Interviewer: A tryptophan marks one end of the strand where a 64-residue minibinder meets its target, a STAS/SEC14 domain-containing protein from Sphingobium phenoxybenzoativorans.

The target sequence is: MGSTVLRAISPSTPESGSLLMHVQWTPSAIGEAEFSSGLDLDTQTVRVSSGGLWTQADAERSLVVHKRIIREARLRFGSVKAMIDLRDVIRPTLESALWFQSTNSEIYREDDRIAVVVKSSVFKIQLRKALMVGTREAFLSMDAAEMWLQAYSMMNGRVA

The starting binder is: MSRRRELYLSIDEGRPRMLDARGEPIRSPEDAAAVLAFASRVAPLTPEQRAELRREVERLRRAA

Co-folded model of the target and the binder:
């Protein structure tokens, strides 16, 4: 159930900003693509988790949801912070990385803060080429990615 | 201090389900309505799927 630090929090009473809502697809067969995308109102963060072997059709379907989630984040939070967990994606390719690069420019702005977590150093290197710069970073660890991603919010609030 | 809620719209083989963090059906009509409103803005639900979810929210309201 709570497979990440972000999913370990379970609300027990209603609170403003204490809600994480996701849309997800679960696979019907082992190895098929899976996708979960949502908004974490507590940290004002877009959270995406992907796994399995992805076809182009899977990527296009997820893009529809992802574009809308990013738009919702801009409306609700005024800015975009995104945690994108790709550790469970099977055999990501250079072709996949280039596809992400092309769609990335259509969805994100330069000042959006994006952390992408991957399993393999080879894919991390490929993604860094596609992510362009500064406000976008690739990681091997969810904990490191989370700390980096949220550091902007702490510094913006003048909390050293 | 209260804990954060995690709510899901899961689409399994075309069938939509509103689930909590444990994968159990959402019991609160307020939570189910919130998930449906969110999903309606971000997910490509068919009219049939949307109607099914609306019926479930109504069922929960009657059961409350």

How do they fit together?

Designer: Every structure and change in binding here is predicted, not measured. The binder's first strand pairs with target residues S18 to Q24 through backbone hydrogen bonds, while its first helix lies against that target strand and a neighboring helix. Each variant is compared with the reference, the best design so far.

Interviewer: Does R4W, in the binder's opening loop, gain or lose affinity?

Designer: It is predicted to lose a great deal. R4 rests against target S18 and L20 and forms a salt bridge with D40. With tryptophan, no reliable bound arrangement emerges, so either lost charge or added bulk could be responsible.

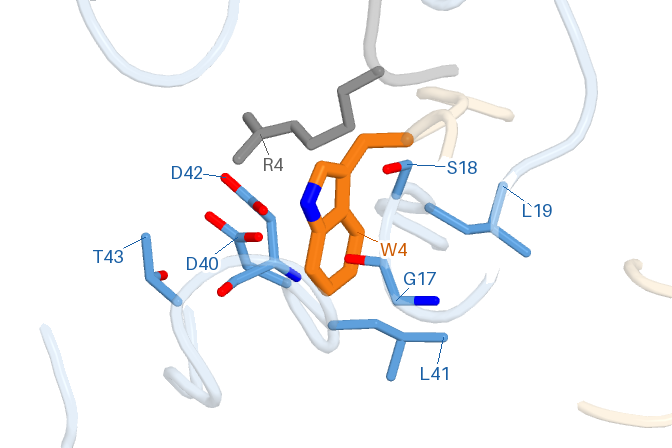
R4W laid onto the reference pose, with the old side chain gray, the new one orange, and target residues including S18, D40 and D42 blue. Each close-up shows one of several predicted models, with close polar atoms joined by dashes; the discussion ignores those that don't recur across predictions.

Interviewer: What is the expected affinity change for S2R, in the same loop?

Designer: None to speak of. S2 has no lasting contact, whereas arginine forms a salt bridge with target E15 as the binder shifts. Water may compete too well for such a charge pair to help.

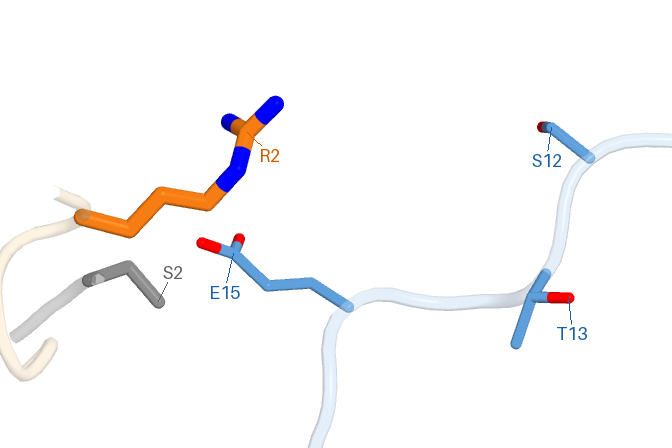
S2R beside target S12, T13 and E15.

Interviewer: Is the effect of F38W, in the first helix, positive, negative or null?

Designer: Negative for predicted affinity. F38 nestles among target M21, H22, V23, L39 and I69. Tryptophan loses L39 and the binder moves, bringing its P44 against target V64 and V65 but its R41 near the similarly charged target R76. The larger ring seems to fit less well.

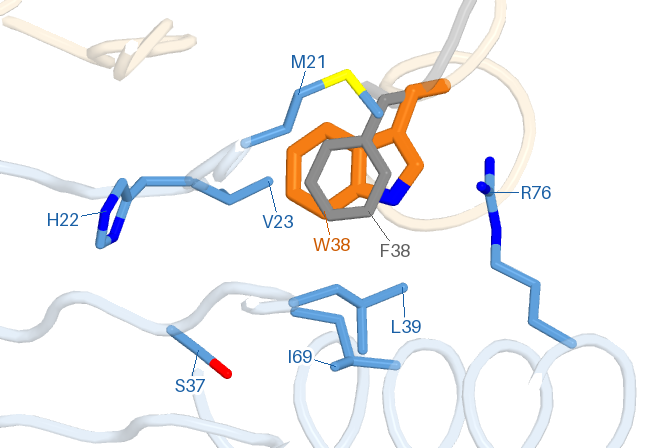
F38W among target M21, V23, L39 and I69.

Interviewer: Does D12E, at the end of the first strand, gain or lose affinity?

Designer: Neither, by prediction. The hydrogen bond from D12 to target T26 fades to a glancing contact. Meanwhile, binder I11 gains a backbone bond to T26 and binder V42 meets target V23, which may compensate.

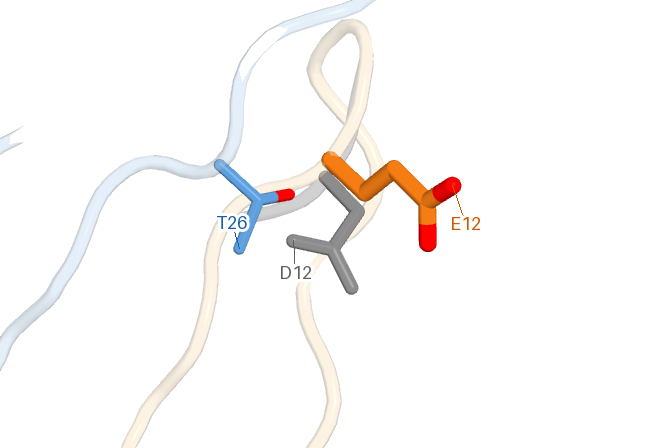
D12E next to target T26.

Interviewer: What change is expected for E6W, earlier in that strand?

Designer: A large decrease. E6 lies against target L20, and the tryptophan variant finds no convincing placement, leaving no new contacts to explain the loss.

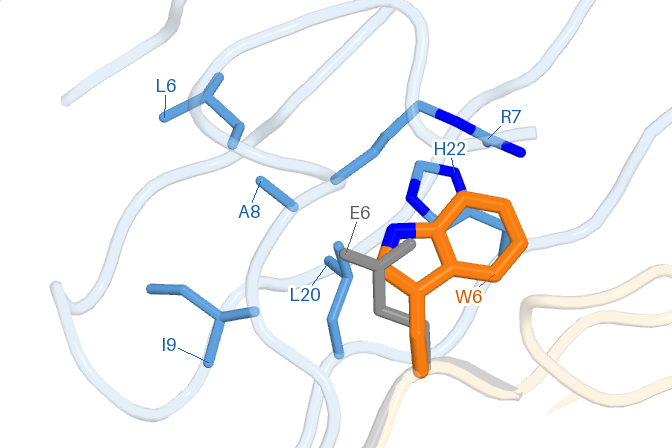
E6W overlaid on the reference pose near target R7, A8, L20 and H22.

Interviewer: And is the effect of E6L positive, negative or null?

Designer: Strongly negative in the prediction. Leucine keeps target L20 and adds A8, though the binder shifts. Since both hydrophobic replacements fare badly, glutamate's charge or polarity may matter in a way the contacts don't show.

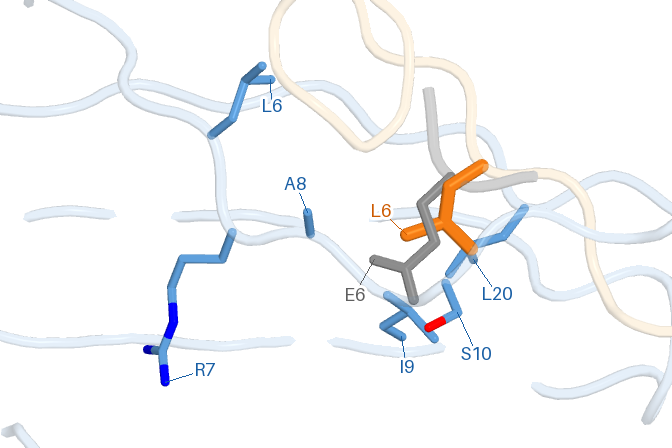
E6L near target A8 and L20.

Interviewer: Tell me whether F38P gains or loses affinity.

Designer: Predicted affinity falls sharply, and no dependable complex emerges. Proline cannot fill the ring's space between the target's strand and helix, and it may also distort the binder's own helix.

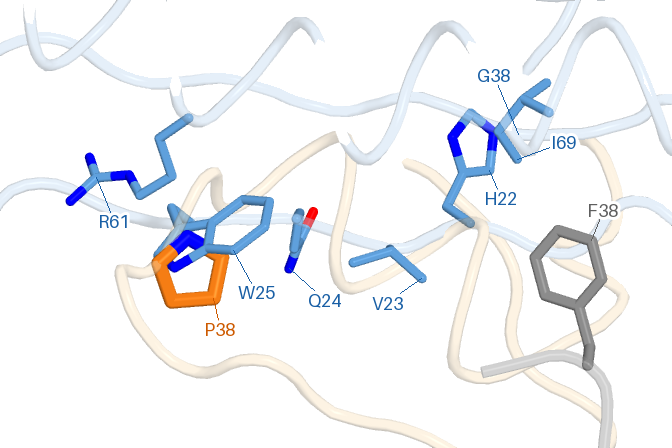
F38P placed on the reference pose near target H22, V23 and I69.

Interviewer: What is the expected change for F38V?

Designer: A large decrease, again without a trustworthy bound structure. Valine is hydrophobic but probably too short to span target M21, L39 and I69 as phenylalanine does.

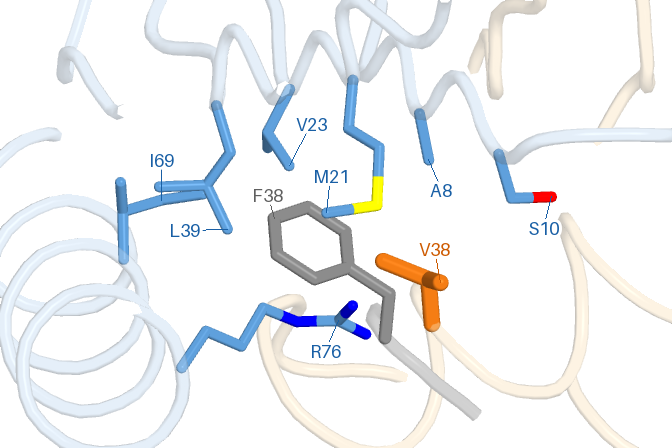
F38V with target M21, V23, L39 and I69.

Interviewer: Is V35L, a helical turn away, positive, negative or null?

Designer: Positive: predicted affinity rises, and this variant becomes the reference. V35 only grazes target M21, and leucine brushes both M21 and H22. The binder shifts, and its S10 loses a hydrogen bond to target Q24. Leucine generally suits helices better than valine, but the contacts don't explain the gain.

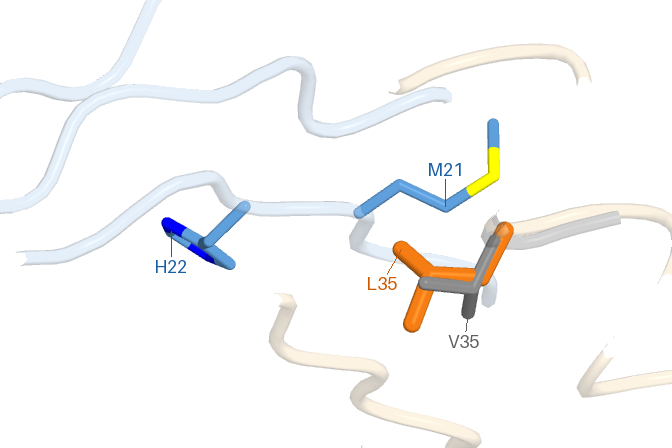
V35L beside target M21 and H22.

Interviewer: With V35L carried forward, does D12L gain or lose affinity?

Designer: Neither; computed affinity is about unchanged. Leucine trades aspartate's hydrogen bonds to target T26 for packing. Binder S10 and I11 gain bonds to target Q24 and T26, respectively, while binder R41 nears target R76. As with D12E, the aspartate's bonds look replaceable.

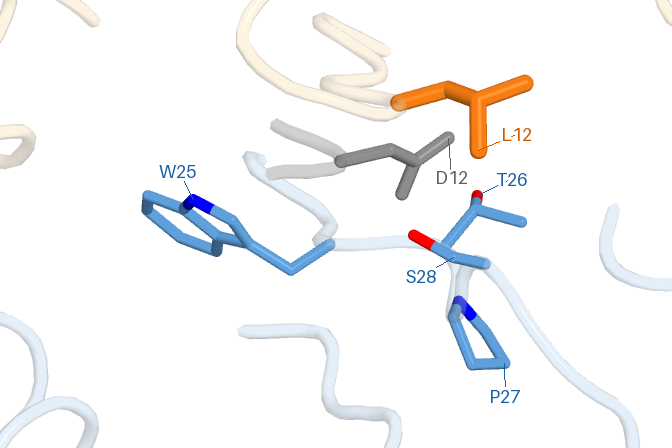
D12L alongside target W25, T26, P27 and S28.

Interviewer: What change is expected for E13D, in the following loop?

Designer: Essentially none. E13 hydrogen-bonds to target S28, and the shorter aspartate holds no stable contact, suggesting that this bond contributes little.

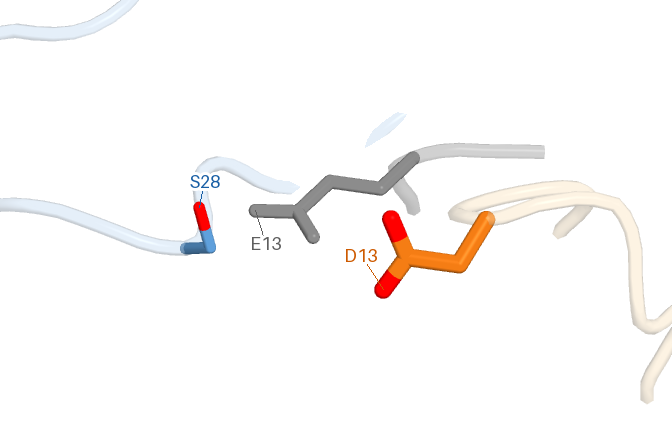
E13D near target S28.

Interviewer: Is the effect of I11F, in the first strand, positive, negative or null?

Designer: Positive for predicted binding, so it joins V35L in the reference. I11 makes a backbone bond to target Q24. Phenylalanine keeps that, adds one to T26, and lays its ring against V23 and W25. Elsewhere, binder R4 pairs with target D42, binder S10 regains target Q24, and binder D12 loses its bonds to T26. The ring's packing is the likelier cause, since the same backbone bond to T26 appears in both D12 variants without a net benefit.

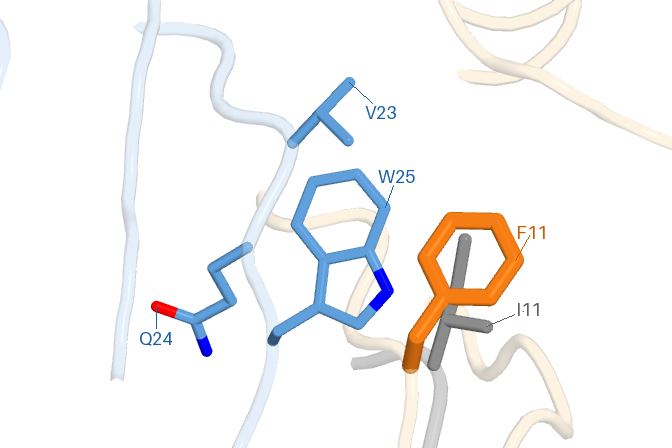
I11F with target V23, Q24 and W25.

Interviewer: From that reference, does F38Q gain or lose affinity?

Designer: It is predicted to lose heavily. F38 now contacts target M21, H22, L39 and I69, and glutamine keeps only M21. The binder shifts, gaining hydrogen bonds to target H22 and R68 but losing strand packing against L19 and M21. A polar amide seems poorly matched to this largely hydrophobic pocket.

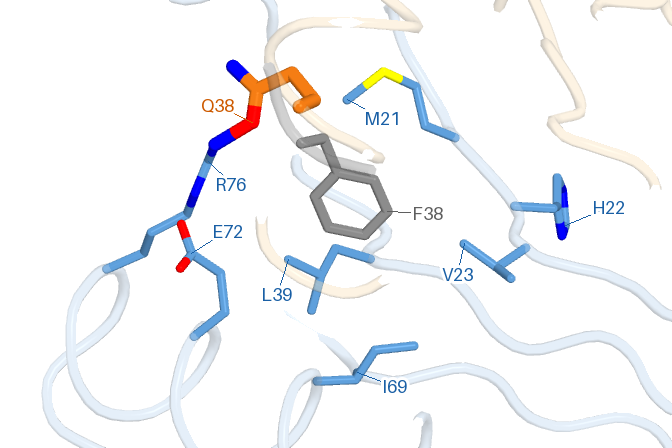
F38Q among target M21, H22, L39 and I69.

Interviewer: What is the expected change for R22K, in a binder loop?

Designer: Nothing appreciable. Neither side chain stays in touch with the target. Binder F11 gains a hydrogen bond to target T26 as binder S10 loses one, and the salt bridge from binder R4 to target D42 disappears, so that pairing may be dispensable.

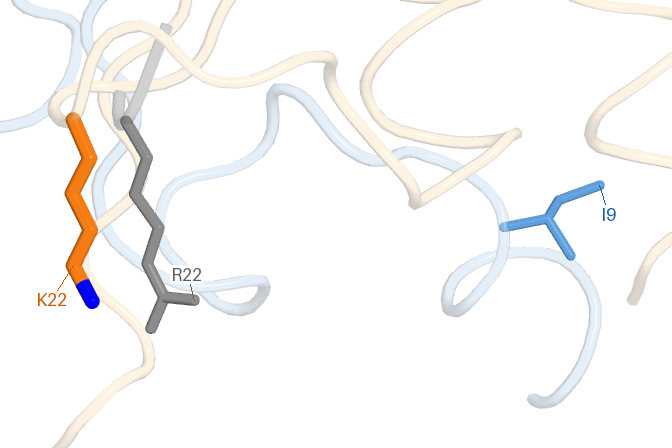
R22K with target I9.

Interviewer: Is S2R positive, negative or null on the current reference?

Designer: Null again, as modelled. Where serine has no steady partner, arginine now leans on target S18, while binder S10 loses its bond to target T26. In neither background does an extra contact here pay off.

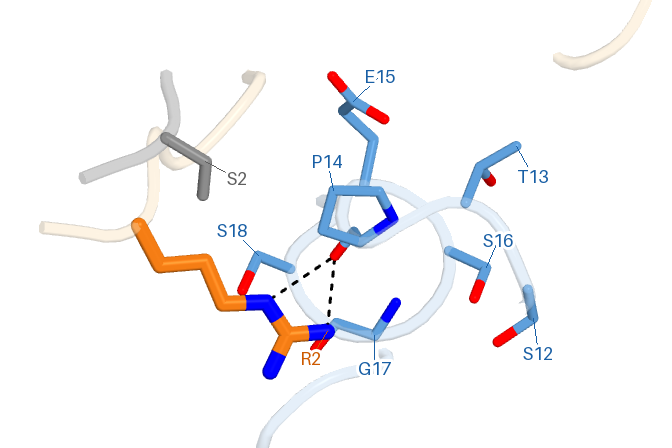
S2R near target S12, E15 and S18.

Interviewer: Does R41Y, in the first helix, gain or lose affinity?

Designer: It loses predicted affinity. R41 forms a salt bridge with E72 on the target's helix. Tyrosine still touches E72 and hydrogen-bonds to target R7, and binder A43 gains a backbone bond to target R68. These apparently don't make up for the lost charge pair.

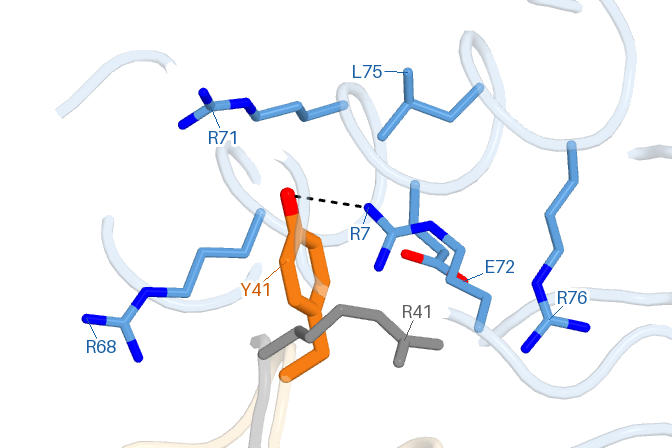
R41Y beside target R7, R68 and E72.

Interviewer: Which design comes out best overall?

Designer: V35L/I11F, whose two mutations together give far better predicted binding than the start, with a confidently modelled interface.

Its sequence is: MSRRRELYLSFDEGRPRMLDARGEPIRSPEDAAALLAFASRVAPLTPEQRAELRREVERLRRAA

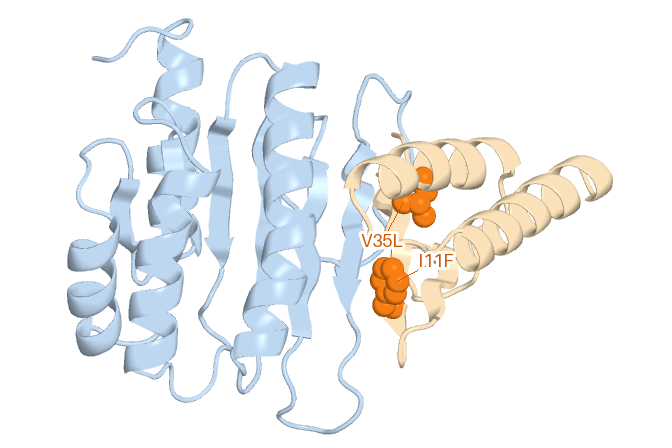
The whole V35L/I11F complex, with the target pale blue, the binder pale orange and the mutated side chains as orange spheres.

Interviewer: So what does this target want from a binder?

Designer: The predictions favor a strand, binder residues 5 to 11, whose backbone pairs with target S18 to T26, supported by two phenylalanines. Binder F11 covers target V23 and W25, while binder F38 fills the pocket formed by target M21, H22, L39 and I69. In the binder's helix, they also favor leucine at 35 and arginine at 41, opposite target E72. Near the start of the chain, they favor keeping R4 and E6.

They argue against tryptophan at binder position 4, large hydrophobic residues at 6, and giving up the charge at 41. At 38, the larger, smaller and polar replacements all lower predicted affinity. Binder positions 2, 12, 13 and 22 tolerate the mutations discussed, but show no predicted gain from them.